# Editing a minibinder against a DUF86 protein

The binding site on this DUF86 domain-containing protein from Paenibacillaceae poses a mixed chemical problem. Acidic side chains lie among tyrosines, hydrophobic residues and exposed loop backbone, so a binder must pair charges, supply hydrogen bonds and cover nonpolar surface all at once.

Target sequence: MYYVNHEQIGDRLNMIPVLSEAAEKLTAEWRGGTPDLIAMLAQERTLHLSIELVTDVGSLLIDGFLMRDASSYEDIVDILHVEGVFPDNLYAPLQQLVRLRKPLVQEYAHAGREELHPLTDKLPALLAQFRESVKQFIFKELA

Starting binder, 86 residues: GSDDDEEANREFQRLFDELLEAIAAVEDEAELEDARTRAEKLLRRAPPGSANERKALRAVRIVNANPEEFRREQGKVREQVRLAAQ

Predicted complex (target, then binder):
């Protein structure tokens, strides 16, 4: 008798195509020319939203499946990994992603924003694999 | 996936739901120890590596938590039981 908020999880996962499209366009802008200020800020927003998506979905799974409480954004990823929400190969990139929260949110005045972040060009594949892994996990756990 | 597997899974879900109700109702050490015993029995019923094993392991973690953590986890279980009753 788990109470899983499928609607809120789905709403967040449904943002992945939007974030993936943004990441693809941003990657093309850096590789094909000189990105402008709007592109630099859009990269920051795209990365930030990806962090919030992963941690929001993670928190909803933790609460819905009665997993242990998280002490941090990084711990959310640890809990999901231990619980088998996503395969081992996503652990390192998801941790790298959530660790960007501090520089993007708390240290934004000192952010170096002129370079394409290594995760930006990997976001489409990373988020697609996360979405599929979450859907499979929910299906197996509620089967 | 046979009909026997489906029936065993429904029985597991019934026992799990009863365990959550028992956890929600714990007020003393005797009731907590009863919940621990029920959680261990449920774990032994679950096939290794299954979703049901994970359910049982989460319940075992809750009932073996220190008192402060148990009260927090019990609050979450009470909310789930309350929502299921609507």
């Amino acid at each position: 008798m788990y109470y899983v908020n499928h609607e809120q999880i789905g709403d967040r996962l449904n943002m992945i195509p939007v974030l993936s499209e943004a990441a693809e366009k941003l990657t093309a802008e850096w590789r094909g020319g000189t990105p402008d200020l709007i592109a630099m800020l859009a990269q920051e927003r795209t990365l930030h939203l990806s962090i919030e998506l992963v941690t929001d979905v993670g928190s909803l799974l933790i609460d819905g499946f009665l997993m242990r409480d998280a002490s941090s954004y990084e711990d959310i990823v640890d809990i999901l990994h231990v619980e088998g929400v996503f395969p081992d190969n996503l652990y390192a990139p998801l941790q790298q992603l959530v660790r960007l929260r501090k520089p993007l949110v708390q240290e934004y005045a000192h952010a170096g924003r002129e370079e394409l972040h290594p995760l930006t060009d990997k976001l489409p594949a990373l988020l697609a694999q996360f979405r599929e892994s979450v859907k499979q996990f929910i299906f197996k756990e509620l089967a | 996936g046979s009909d026997d597997d489906e029936e065993a899974n429904r029985e597991f879900q019934r026992l799990f739901d009863e365990l959550l109700e028992a956890i929600a109702a714990v007020e003393d050490e005797a009731e907590l120890e009863d919940a621990r015993t029920r959680a261990e029995k449920l774990l032994r019923r679950a096939p290794p590596g299954s979703a049901n094993e994970r359910k049982a392991l989460r319940a075992v973690r809750i009932v073996n938590a220190n008192p402060e953590e148990f009260r927090r986890e019990q609050g979450k279980v009470r909310e789930q039981v309350r929502l299921a009753a609507q």

At the outset, the binder's first helix meets target Met1 and Tyr2. Its third helix faces Tyr2, Glu83 and Glu141, and its fourth reaches Tyr3, Leu66 and Asp69. All structures and binding outcomes here are computed, not measured. Each design is made from the current lead, the best so far, and compared with it.

## Lys55Met, Arg61Met and Arg72Asn

This design removes three positive charges from the binder. Lys55 rests against target Tyr2, Arg61 hydrogen-bonds to the Leu66 backbone and touches Arg68, and Arg72 forms a salt bridge with Asp69.

Predicted affinity falls sharply, and no reliable binding arrangement emerges. Losing charge beside an acidic surface is a plausible cause, but the three edits cannot be separated.

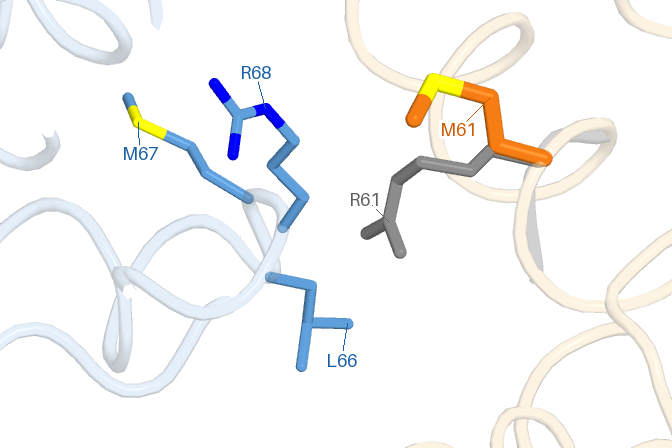
Arg61Met near target Leu66, Met67 and Arg68, with the old side chain gray, the new one orange and target residues blue. Throughout, dashed lines are the polar contacts of just the one model drawn; only those that persist from model to model count as bonds in the text.

## Ser50Gly

Binder Ser50 sits in a loop and makes no lasting contact with the target.

The variant is expected to be a stronger binder and becomes the current lead. Gly50 makes no steady contact either. Glycine permits backbone angles that serine disfavors, which might help seat the neighboring third helix.

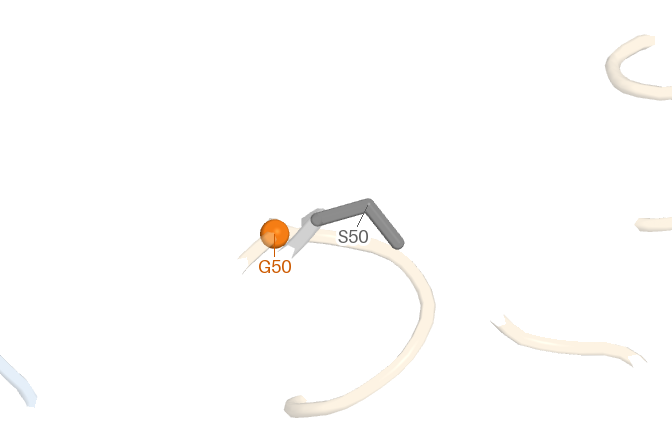
The binder's Ser50Gly edit.

## Lys55Thr

Binder Lys55, in the third helix, lies against target Tyr2. Threonine is shorter, uncharged and branched close to the backbone.

Predicted affinity drops steeply, and the binder cannot be placed with confidence. This lead may depend on lysine's reach or charge, though there are no trustworthy new contacts to confirm that.

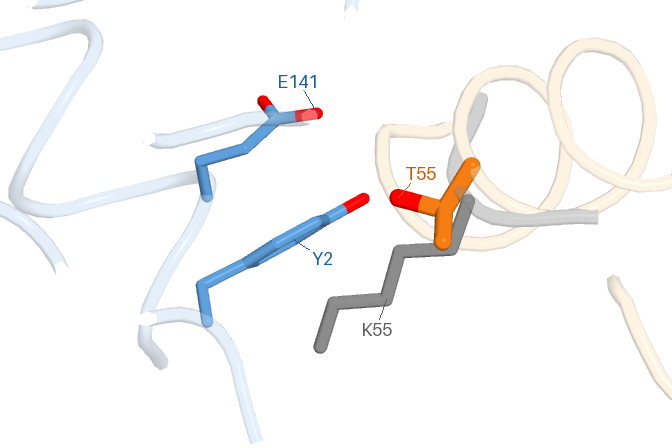
Lys55Thr with target Tyr2 and Glu141.

## Gln13His

Binder Gln13, in the first helix, has no steady partner on the target. The edit introduces an imidazole ring.

The design is expected to be a much weaker binder, with an uncertain position on the target. The contacts offer no explanation.

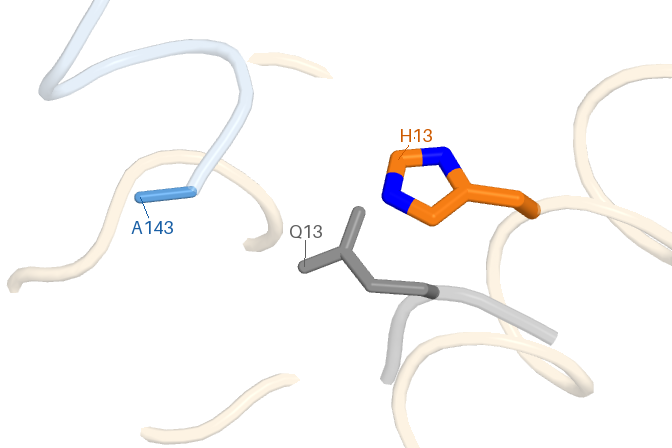
Gln13His near target Ala143.

## Glu18Gln, Lys55Thr and Ala84Thr

Binder Glu18 has no lasting target contact, Lys55 leans on target Tyr2, and Ala84 only grazes Met1.

Predicted affinity falls a long way, leaving no dependable model of the complex. Lys55Thr alone does the same to this lead, so the other edits evidently fail to compensate.

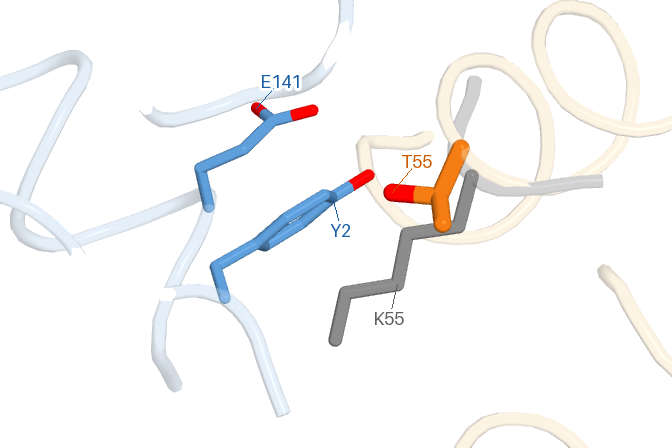
Lys55Thr beside target Tyr2 and Glu141.

## Val77Met

Binder Val77, in the fourth helix, makes a hydrophobic contact with target Leu66. Methionine is also nonpolar, but longer and more flexible.

A much weaker binder is predicted, without a settled binding mode. The space beside Leu66 may suit a compact side chain, so that matching hydrophobicity is not enough.

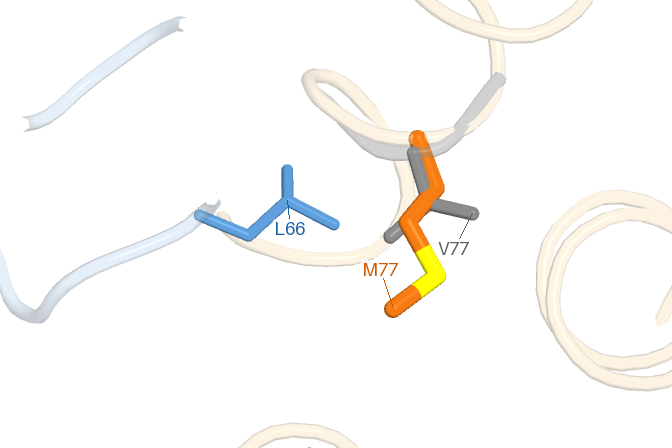
Val77Met next to target Leu66.

## Arg45Leu

Binder Arg45 belongs to the second helix and does not steadily touch the target.

Predicted affinity is essentially unchanged, and the current lead stays. Leu45 also finds no partner, which probably explains the indifference. Elsewhere, a contact between binder Leu20 and target Leu66 disappears at no evident cost.

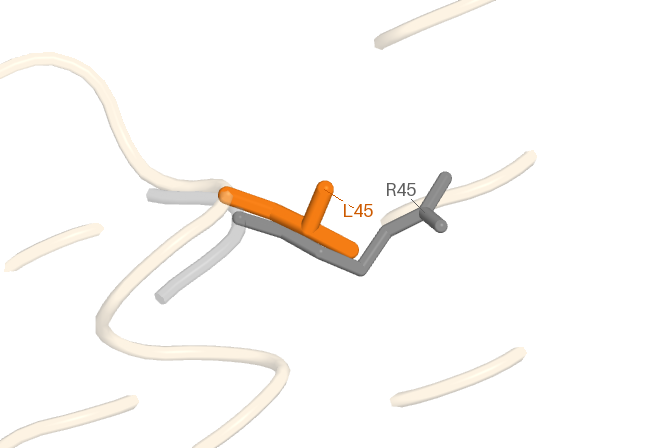
The binder's Arg45Leu edit.

## Gln13Glu, Arg61Glu and Lys76Arg

Binder Gln13 has no regular contact, Arg61 engages the target's Leu66 backbone and Arg68, and Lys76 pairs with Asp69.

This combination is expected to bind far more weakly, and its docking is unresolved. Two new carboxylates could be repelled by the acidic site, although no single edit can be blamed.

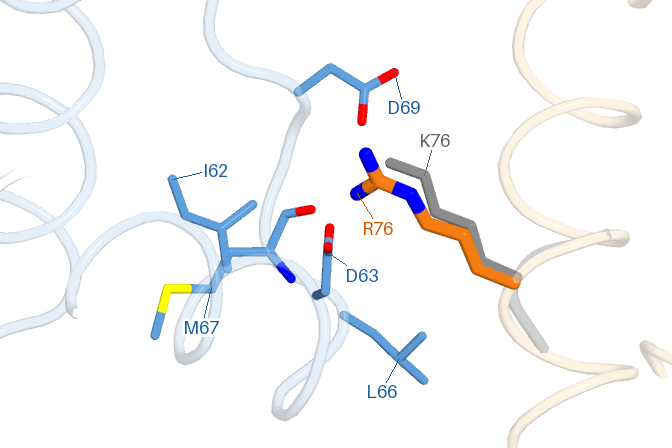
Lys76Arg with target Ile62, Asp63, Leu66, Met67 and Asp69.

## Phe16Ser

Binder Phe16, in the first helix, sets its ring against target Tyr2. Serine is small and polar.

Predicted affinity falls. Ser16 keeps no steady contact, and the binder adopts a different position. The ring probably helps to anchor the binder at the target's N-terminus.

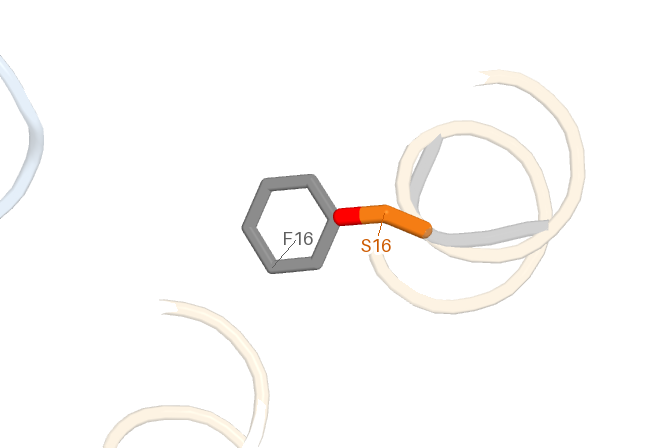
The binder's Phe16Ser edit.

## Arg61Trp

Binder Arg61 donates a hydrogen bond to the target's Leu66 backbone and lies alongside Arg68. Tryptophan substitutes a bulky, neutral ring system.

The result is expected to be a far weaker binder, and no convincing complex forms. Tryptophan has a hydrogen-bond donor too, but probably cannot deliver it to the backbone as flexible arginine does.

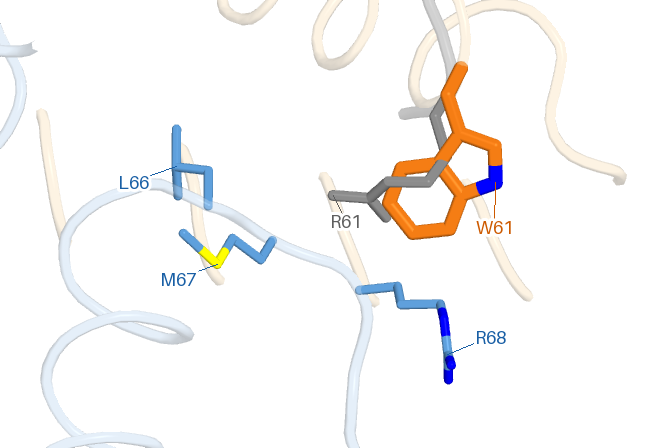
Arg61Trp beside target Leu66, Met67 and Arg68.

## Lys55Leu

Leucine replaces binder Lys55, whose side chain contacts target Tyr2.

Predicted affinity plunges, and the binder's placement is unreliable. Neither leucine nor threonine stands in for lysine in this lead, perhaps because both give up a positive charge near target Glu141.

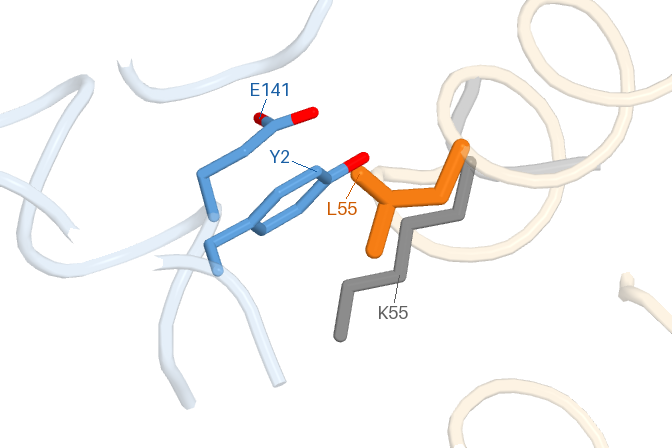
Lys55Leu with target Tyr2 and Glu141.

## Lys41Arg, Glu73Lys and Val81Leu

Binder Lys41 has no steady contact, Glu73 sits close to the similarly charged target Asp69, and Val81 just brushes Met1.

Predicted affinity rises greatly, and all three edits enter the current lead. Lys73 forms a salt bridge with target Asp69, hydrogen-bonds to the Met67 backbone and rests on Arg68. Neither Arg41 nor Leu81 holds a target contact.

Nearby, binder Lys76 switches its salt bridge from Asp69 to Asp63. Binder Leu20 and Gln80 lose their contacts with target Leu66 and Tyr2, respectively. Turning repulsion into attraction at position 73 is the likeliest source of the gain, but that edit is not tested alone.

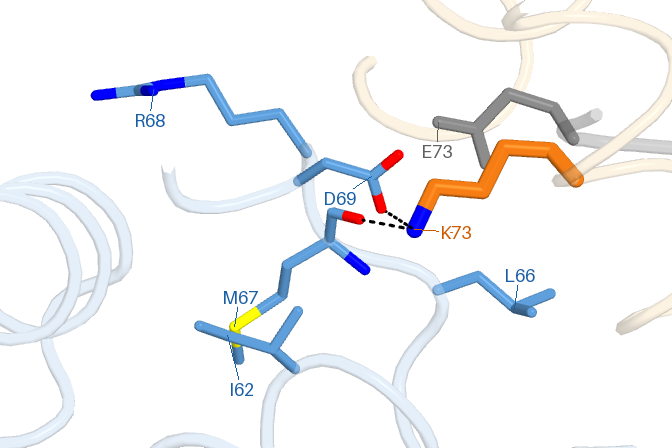
Glu73Lys with target Ile62, Leu66, Met67, Arg68 and Asp69.

## Leu83Met

Binder Leu83, in the fourth helix, lies against target Tyr3.

Predicted affinity holds about level, so the edit is not kept. Met83 makes the same contact, suggesting that either nonpolar side chain can cover this ring.

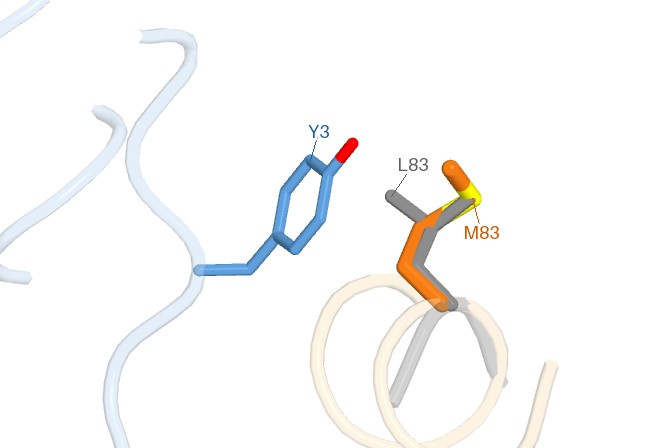
Leu83Met against target Tyr3.

## Asp17Val, Arg58Lys and Arg61Gln

Binder Asp17 touches target Met1 and hydrogen-bonds to its backbone. Arg58 hydrogen-bonds to Tyr2, contacts Phe65 and forms salt bridges with Glu83 and Glu141. Arg61 bonds to the Leu66 backbone and touches Met67 and Arg68.

The design is expected to be a much weaker binder and has no well-defined docking position. Valine's side chain cannot hydrogen-bond, lysine has fewer donors than arginine, and glutamine is shorter and neutral. Any of these differences could contribute.

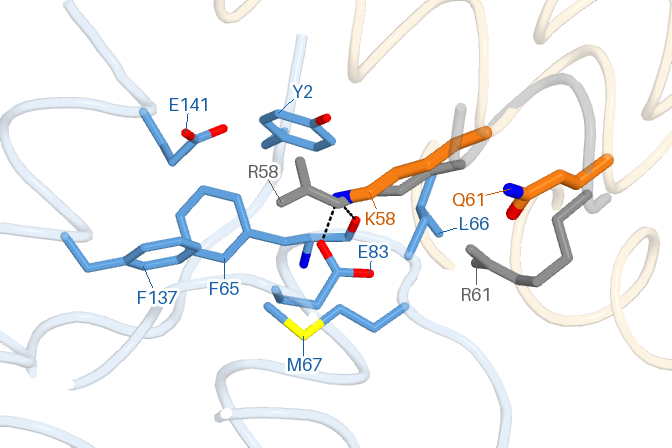
Arg58Lys and Arg61Gln with target Tyr2, Phe65, Leu66, Met67, Glu83, Phe137 and Glu141.

## Lys55Thr alongside Arg41, Lys73 and Leu81

Binder Lys55 still rests on target Tyr2, and threonine now replaces it in the updated lead.

Predicted affinity rises, making this the current lead. Thr55 keeps the contact with Tyr2 and adds a hydrogen bond to it, while binder Ile62 gains a contact with target Leu66.

The same edit is strongly unfavorable in the earlier lead. Perhaps the new salt bridges secure the binder well enough to spare Lys55's charge and let threonine's hydroxyl find its partner. An edit's value can depend on the sequence around it.

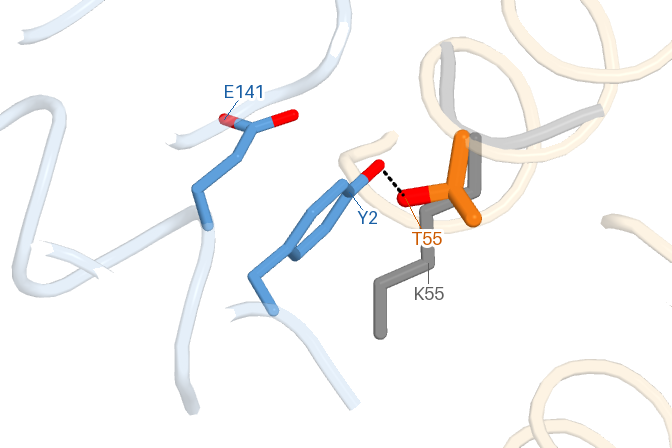
Lys55Thr near target Tyr2 and Glu141.

## Arg61Glu

Binder Arg61 retains its hydrogen bond to the target's Leu66 backbone and its contact with Arg68. Glutamate reverses its charge.

A weaker binder is predicted. Glu61 only skims Arg68, and binder Ile62 loses touch with Leu66. Although glutamate might seem a natural partner for Arg68, it cannot donate a hydrogen bond to a backbone carbonyl, which appears to matter more here.

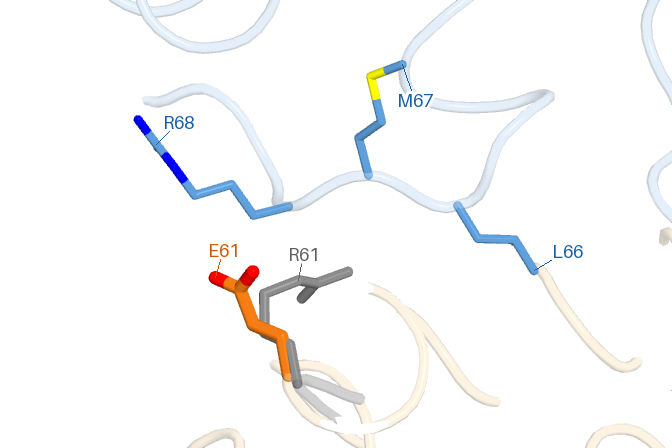
Arg61Glu beside target Leu66, Met67 and Arg68.

## Phe16Leu

Binder Phe16 now covers both target Met1 and Tyr2. Leucine remains hydrophobic but lacks the ring.

Predicted affinity falls substantially. Leu16 makes only a glancing contact with Met1, and binder Gln80 loses a hydrogen bond to the Tyr3 backbone. Together with the serine result, this suggests a need for a broad aromatic surface.

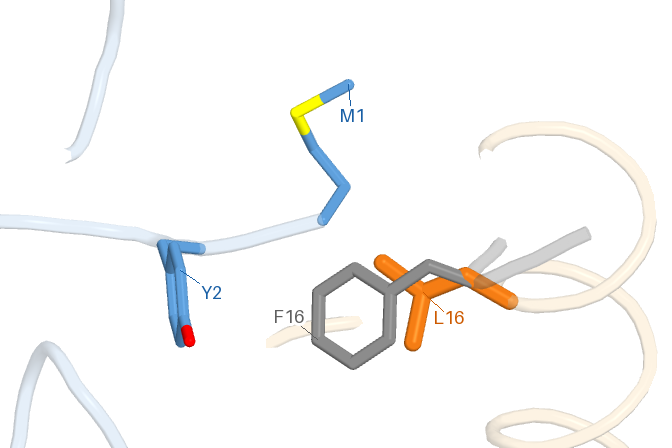
Phe16Leu with target Met1 and Tyr2.

## What this target wants from a binder

The best design carries Lys41Arg, Ser50Gly, Lys55Thr, Glu73Lys and Val81Leu. It is expected to be a much stronger binder than the starting sequence, and its interface is modelled with confidence.

Final binder: GSDDDEEANREFQRLFDELLEAIAAVEDEAELEDARTRAERLLRRAPPGGANERTALRAVRIVNANPEEFRRKQGKVREQLRLAAQ

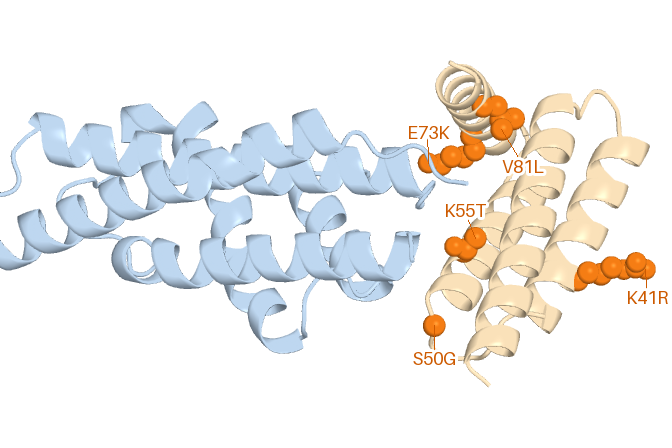
The final complex, with the target pale blue, the binder pale orange and side chains that differ from the start as orange spheres.

The predictions favor positive side chains opposite the target's acids. Binder Arg54 and Arg58 pair with Glu141, and Arg58 also reaches Glu83. Arg72 and Lys73 pair with Asp69, and Lys76 with Asp63.

They also favor hydrogen bonds to exposed target backbone, from binder Asp17 to Met1, Arg61 to Leu66, Lys73 to Met67, and Gln80 to Tyr3, Asp63 and Gly64. Several of these residues are never varied alone, so their importance is inferred from their contacts.

Nonpolar contacts appear to need the proper shape: an aromatic ring at binder position 16 over Met1 and Tyr2, compact Val77 with Ile62 against Leu66, and leucine or methionine at 83 against Tyr3. Threonine at 55 suits Tyr2, but only in the background containing Arg41, Lys73 and Leu81. Glycine is favored at 50 despite having no steady contact.

The predictions argue against placing an acid opposite target Asp69, replacing binder Arg61, shrinking Phe16, lengthening Val77 or putting histidine at 13.